Q: What surface does the binder cover on precorrin-2 dehydrogenase from Suicoccus acidiformans?

Target: MSMYPVLLNIKDKPVLIVGGGRLAKRKLLHLLEAGARITIVSPDLHPDIPTKQITWRAKHYDKSDLAGFSLVLACTDRADLNEQIYQESQDLQWVNNTSNRLASDFYNQGLVHSKNLIFSVSSQGMDYHLTKRVTRLLDSWVKDELPSLLEEGE

Starting binder: NKLIDFANKIIKKFPKDKELVKYLKKMIKAVKEKNAKKLDQTLYFMMEIFWDAEEPISDSGFSKEEAAELDESLEKLFKLAEKEVKELEELENQ

Predicted starting complex, target first:
Amino acid sequence: MSMYPVLLNIKDKPVLIVGGGRLAKRKLLHLLEAGARITIVSPDLHPDIPTKQITWRAKHYDKSDLAGFSLVLACTDRADLNEQIYQESQDLQWVNNTSNRLASDFYNQGLVHSKNLIFSVSSQGMDYHLTKRVTRLLDSWVKDELPSLLEEGE
Amino acid sequence: NKLIDFANKIIKKFPKDKELVKYLKKMIKAVKEKNAKKLDQTLYFMMEIFWDAEEPISDSGFSKEEAAELDESLEKLFKLAEKEVKELEELENQ
């Protein structure tokens, strides 16, 4: 299996998050930083979710909630519901199933930011430990070594 | 069972993170039920939550020292869980 690595411009794009817990909050905050228009479907929300910056549908998930969204994050604490969301999605919808990597169309990466650069690390879901270790090593290198190396460039 | 024993140790050491305790209990239940799929799904969901363990753990009110200890404990837990998933999958294929 091979993945196609991309950088998506999702500013003002509609993104659906199903779930309102700690993981949904974490995904939401990253998506808000990228400027996405976010709708959350969940009966309840984690208290730290910034409700003024999102559209909240205070209900249980229903298949009709997928309408109008190409990017969907299934972030509930119920693996059966996350799988249902993936199975109910259509060909033009891309789902991140946070409880089953084999039932996901895209994944978040280990990320390191340096001014205008983004470095990403992925084992394509195969090795959590290696990815985490390499991401931390890269972060240290970007902080401690990269600035000096760029100054030395000719 | 090594995974169950270690999960219980984490629950005892970090009882104030109720969401962590909930998922550790789900892991224990999956092992007792010999349910490889449920264990793998719970494992992966926890990996998603605790990817940047130091940062997400700070949301639970832990000190830097507590967060580092939990991060190390979760690394070991995840390795034990990966092994247990493989063992349970082998039993299902018998």

A: It spans a basic helix carrying Arg22, Leu23 and Lys27, loops around Asp77 and Ser99, and another helix running from Tyr128 to Arg136. Every structure and binding effect here is computed, not measured. Swaps are in the binder, and the partners they touch are the target's.

Q: Is a design with E75K and K79R neutral for binding?

A: No, it's predicted to be detrimental. Binder Glu75 hydrogen-bonds to His129 and pairs with Lys132. Lysine loses both and sits near Arg136, which probably repels it. Position 79 also loosens against His129.

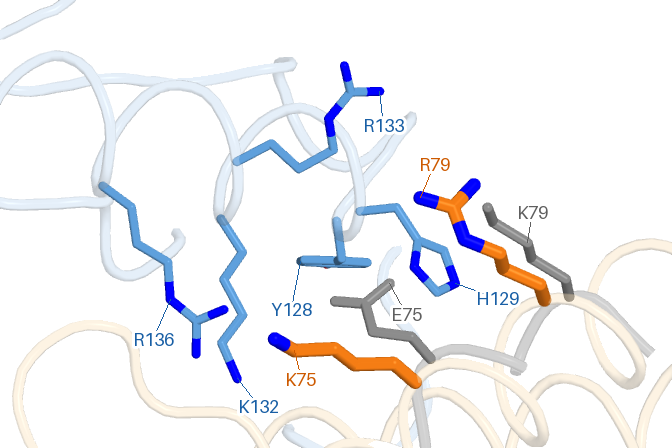
E75K and K79R near target His129, Lys132 and Arg136, with old side chains gray, new ones orange and target residues blue. The close-ups each come from a single predicted structure, whose polar contacts are dashed; some don't hold up in repeat predictions, and the text doesn't count them.

Q: How do F45Y and E82V change binding?

A: They erode predicted binding. Binder Phe45 nestles among Leu23, Thr76, Asp77, Thr98 and Ser99. Tyrosine adds a hydrogen bond to Thr76's backbone but leaves Thr98, while valine gives up Glu82's bond to His129.

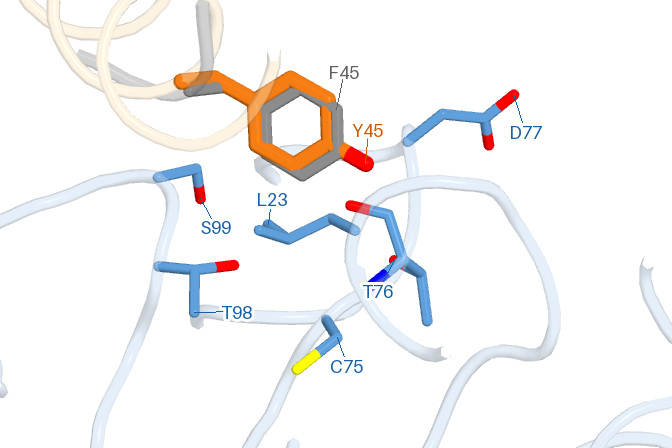
F45Y among target Leu23, Thr76 and Thr98.

Q: Should I expect E48R and D59P to boost binding?

A: No, expect a large decline. Binder Glu48 pairs with Lys27, so arginine puts like charges together. Proline removes Asp59's salt bridge to Lys25. Both take acids away from a basic surface.

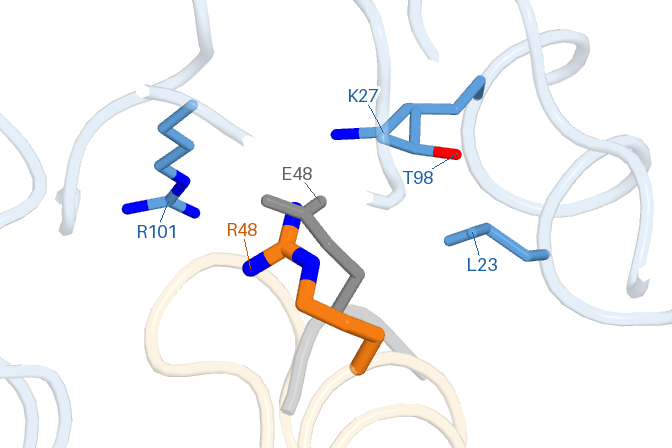
E48R near target Leu23 and Lys27.

Q: Are Y44R and E48D neutral?

A: No, the prediction worsens. Binder Tyr44 lies along the loop from Thr98 to Arg101, which arginine only grazes. The shorter Asp48 keeps the Lys27 salt bridge but no longer reaches Thr98.

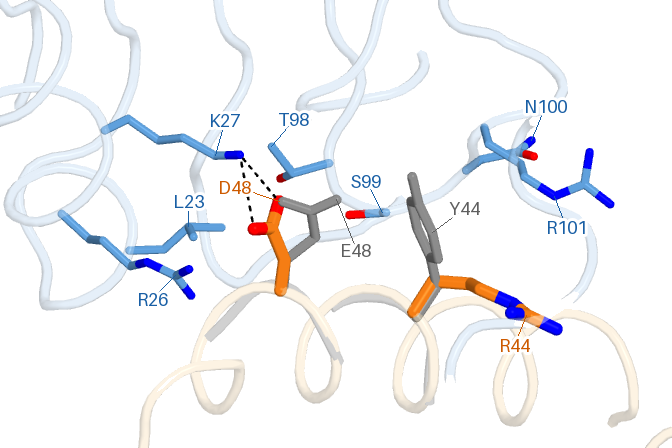
Y44R and E48D near target Lys27 and the Thr98 to Arg101 loop.

Q: What do Y44I and E48Q do?

A: They weaken predicted binding. Isoleucine loses most of tyrosine's loop contact. Glutamine bonds to Thr98's backbone but, being uncharged, forfeits the Lys27 salt bridge.

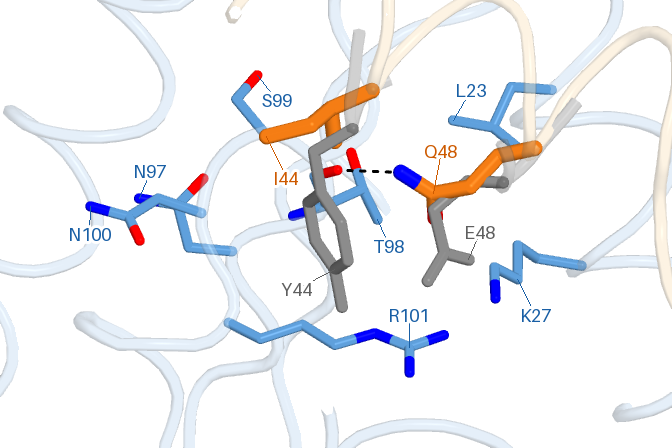
Y44I and E48Q near target Lys27, Thr98 and Ser99.

Q: Is a boost likely from E19D and W51H?

A: No, expect little change, so the baseline stands. Binder position 19 loses its Arg22 salt bridge. Trp51 touches Gly110, Tyr128, Thr131 and Lys132, whereas histidine keeps only Tyr128. The contacts don't explain why this costs so little.

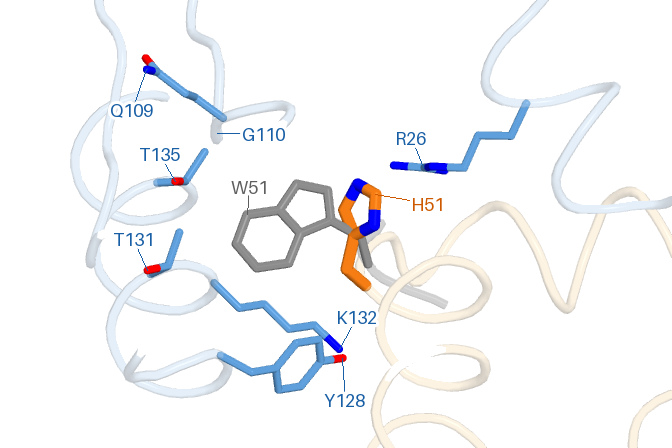
W51H near target Gly110, Tyr128 and Lys132.

Q: Do Q41N and Y44Q leave binding unchanged?

A: No, they're predicted to be beneficial, and this design becomes the baseline. Binder Asn41 stays against Ala79 and adds a hydrogen bond to Ser99's backbone. Gln44 trades the ring's broad contact for a bond to Arg101's backbone. Amides seem to suit this loop, though neither swap earns the credit alone. Elsewhere, binder Phe45 reaches Cys75, Trp51 reaches Thr135, and Glu48 pairs with target Arg26.

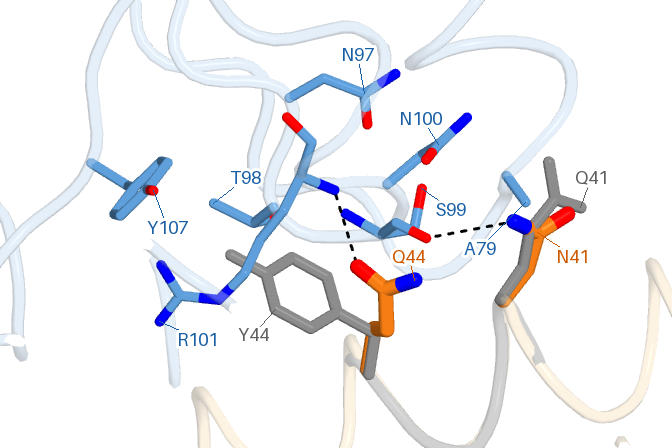
Q41N and Y44Q near target Ala79, Ser99 and Arg101.

Q: How do F45I and F50E affect binding?

A: They reduce it in the prediction. Of binder Phe45's many neighbors, isoleucine keeps only Ser99, probably because it fills less space. Glu50 replaces a lightly engaged ring and pairs with target Arg26, but binder Glu48 loses that same partner.

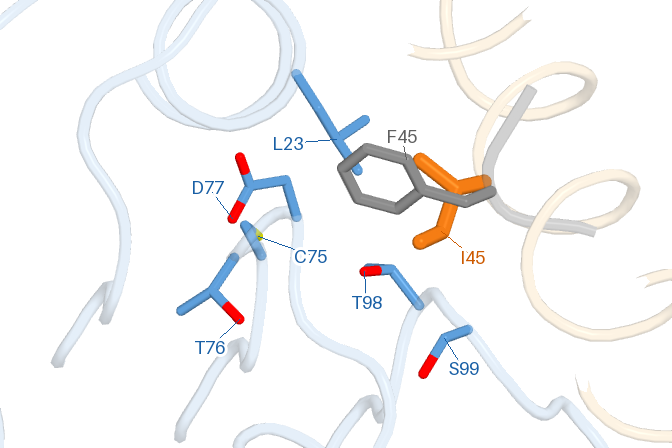
F45I among target Leu23, Thr76 and Ser99.

Q: Should I expect gains from K26E and F50L?

A: No, expect a steep drop. Binder Lys26 donates a hydrogen bond to Asp77's backbone. Glutamate cannot, and it brings negative charge toward an acid. Position 50 makes only faint contact before and after, so K26E is the likelier cause.

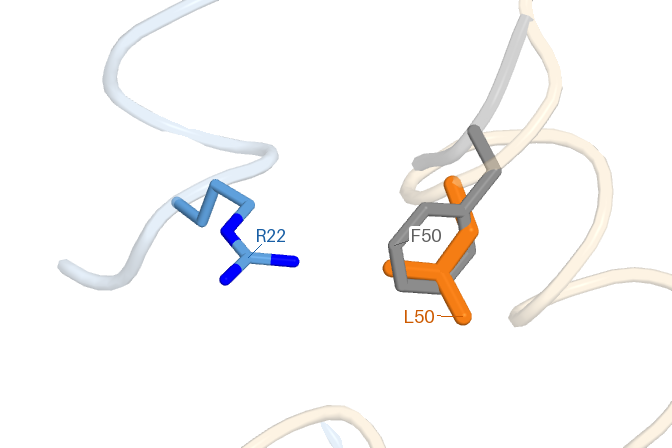
F50L beside target Arg22.

Q: Is the design with E19L and E75L neutral?

A: No, it's predicted to be strongly detrimental. The leucines still touch Arg22 and His129, respectively, but the salt bridges to Arg22 and Lys132 and the hydrogen bond to His129 vanish. Nonpolar contact appears a poor substitute.

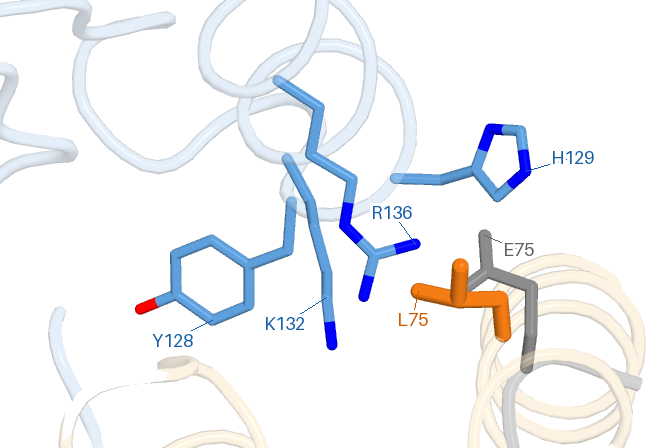
E75L near target His129 and Lys132.

Q: What happens with E55R and D71N?

A: Predicted binding erodes. Binder Glu55 has no lasting partner, while arginine finds His30 and pairs with Glu33. However, Asn71 exchanges aspartate's salt bridges to Lys132 and Arg136 for a hydrogen bond to Lys132, which may outweigh that gain.

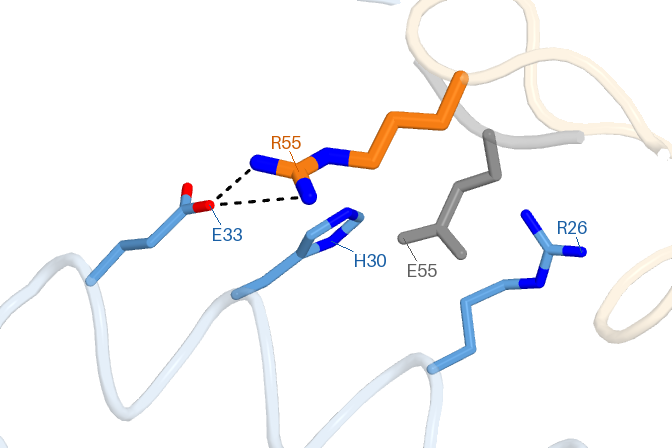
E55R near target His30 and Glu33.

Q: Should K22R and E54H boost binding?

A: No, expect about the same, and neither is kept. Binder position 22 pairs with Asp77 either way. Unlike the unengaged Glu54, histidine touches Val112 and bonds to Asp139 and Leu111's backbone. Binder Glu48's lost bridge to target Arg26 might offset this.

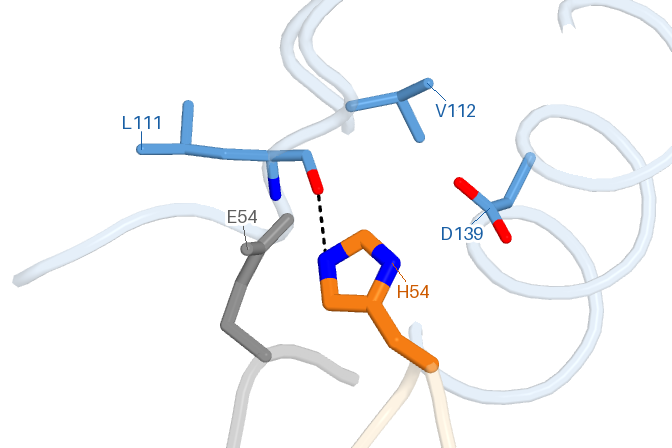
E54H near target Leu111, Val112 and Asp139, with the old binder overlaid on the new pose.

Q: Are Y23F and K79R neutral?

A: Yes, roughly neutral in the prediction, so the baseline stays. Binder Phe23 sits closer against Asp77 than tyrosine does, and Arg79 rests on His129 as lysine does. This suggests E75K drove the first design's decline.

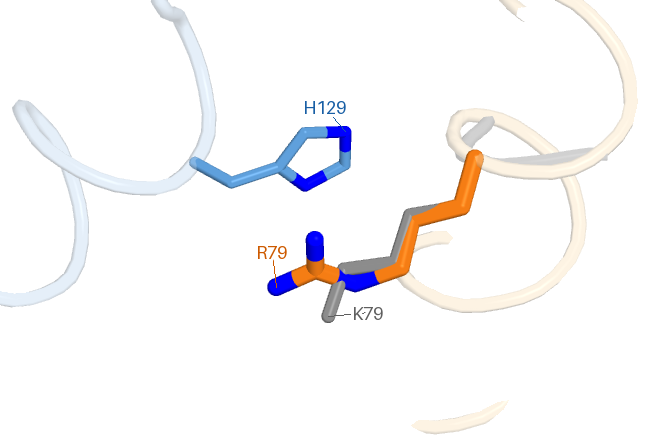
K79R beside target His129.

Q: How do K26Y and E75Y change things?

A: They lower predicted binding. Binder Tyr26 loses lysine's bond to Asp77's backbone. Tyr75 stays against His129, bonding through its own backbone, but cannot replace glutamate's salt bridge to Lys132.

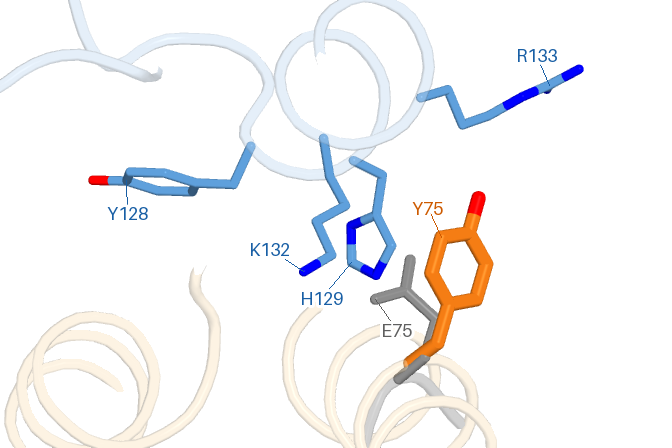
E75Y near target His129 and Lys132.

Q: Can I expect a boost from E54K and D59N?

A: No, expect little change, and the baseline holds. Binder Lys54 gains contact with Arg136, while Asn59 gives up aspartate's salt bridges to Arg22 and Lys25. Those bridges may be dispensable, or the swaps may cancel.

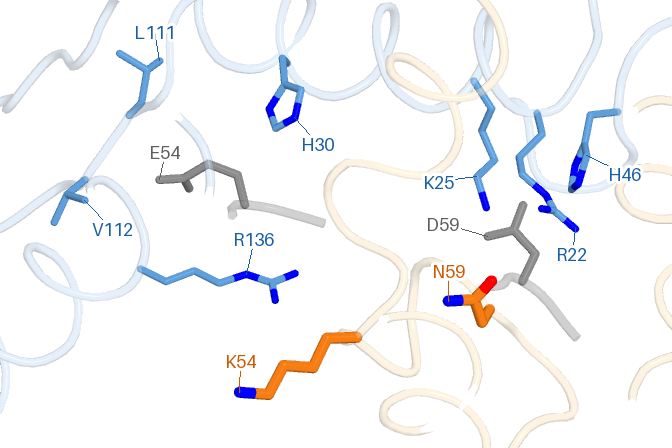
E54K and D59N near target Arg22, Lys25 and Arg136.

Q: Are E19D and K26R neutral for binding?

A: No, they're predicted to help, and both enter the baseline. Binder Asp19 preserves glutamate's salt bridge to Arg22. Binder Arg26 keeps lysine's bond to Asp77's backbone and adds a salt bridge to its side chain. That plausibly drives the gain, although binder Phe50 and Glu55 also engage target Arg22.

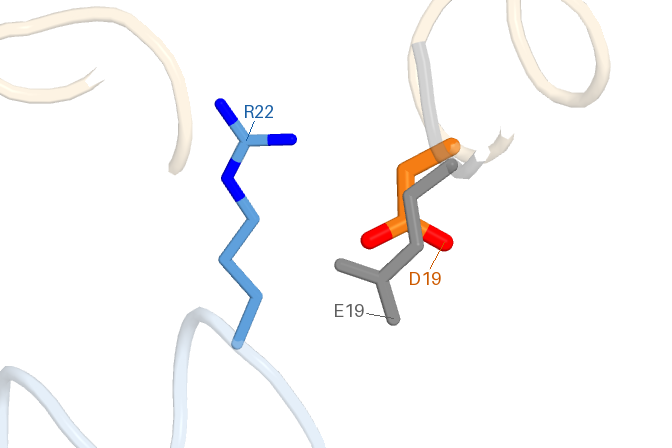
E19D beside target Arg22.

Q: What do E48Q and E75D do to binding?

A: They erode it in the prediction. Binder Gln48 reduces the Lys27 salt bridge to a hydrogen bond, while also bonding to Thr98's backbone. Asp75 pairs with Lys132, which Glu75 no longer does in this baseline, but loses His129.

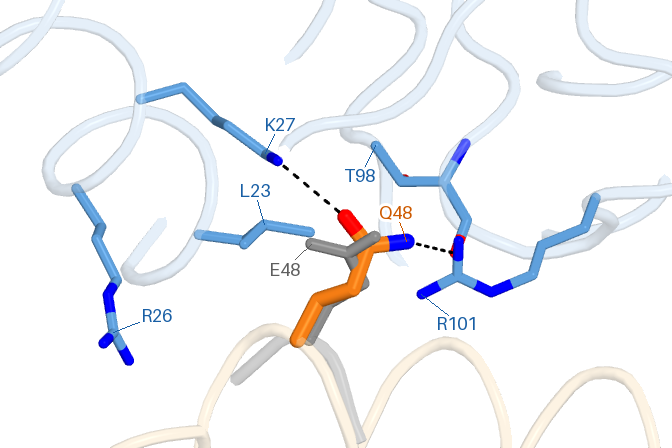
E48Q near target Lys27 and Thr98.

Q: Should I expect E48N and F50Q to boost binding?

A: No, expect a decline. Binder Asn48 likewise bonds to Lys27 and Thr98's backbone without a charge pair. Gln50 loses phenylalanine's contact with Arg22, and binder Trp51 slips from Lys132 and Thr135.

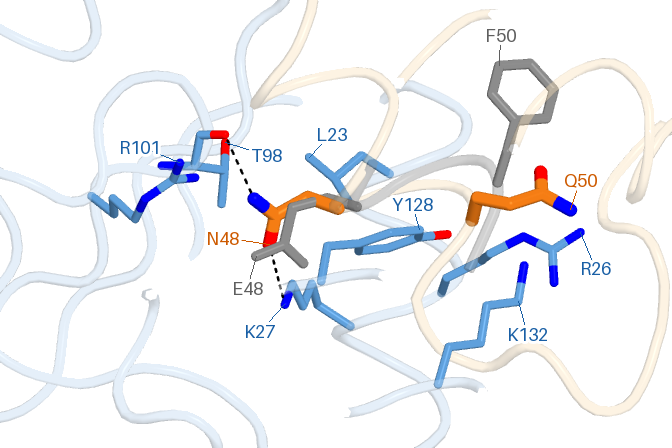
E48N and F50Q near target Lys27, Thr98 and Tyr128.

Q: Which design comes out best?

A: The one carrying E19D, K26R, Q41N and Y44Q. It is predicted to bind far better than the start, with a confidently modelled interface.

Final binder: NKLIDFANKIIKKFPKDKDLVKYLKRMIKAVKEKNAKKLDNTLQFMMEIFWDAEEPISDSGFSKEEAAELDESLEKLFKLAEKEVKELEELENQ

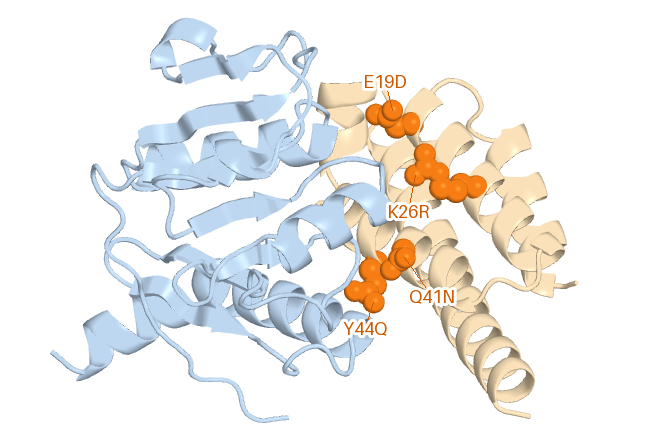
The final complex, with the target pale blue, the binder pale orange and changed side chains as orange spheres.

Q: What does this target want from a binder?

A: The predictions favor acids facing its basic patches: binder Glu48 at Lys27, Asp19 at Arg22, and Asp71 at Lys132 and Arg136, with Glu75 bonding to His129. Target Asp77 favors positive partners, especially arginine at binder position 26. The Ser99 loop suits the amides Asn41 and Gln44, and the site between Leu23 and Thr98 suits Phe45. Binder Trp51 makes broad contact around Tyr128, though histidine seems tolerated.

The predictions argue against positive charge at binder positions 48 and 75, an acid at 26, and a smaller side chain at 45. Every design replacing Glu48 or Glu75 fares worse. Since the swaps all come in pairs, these single-position preferences remain inferences.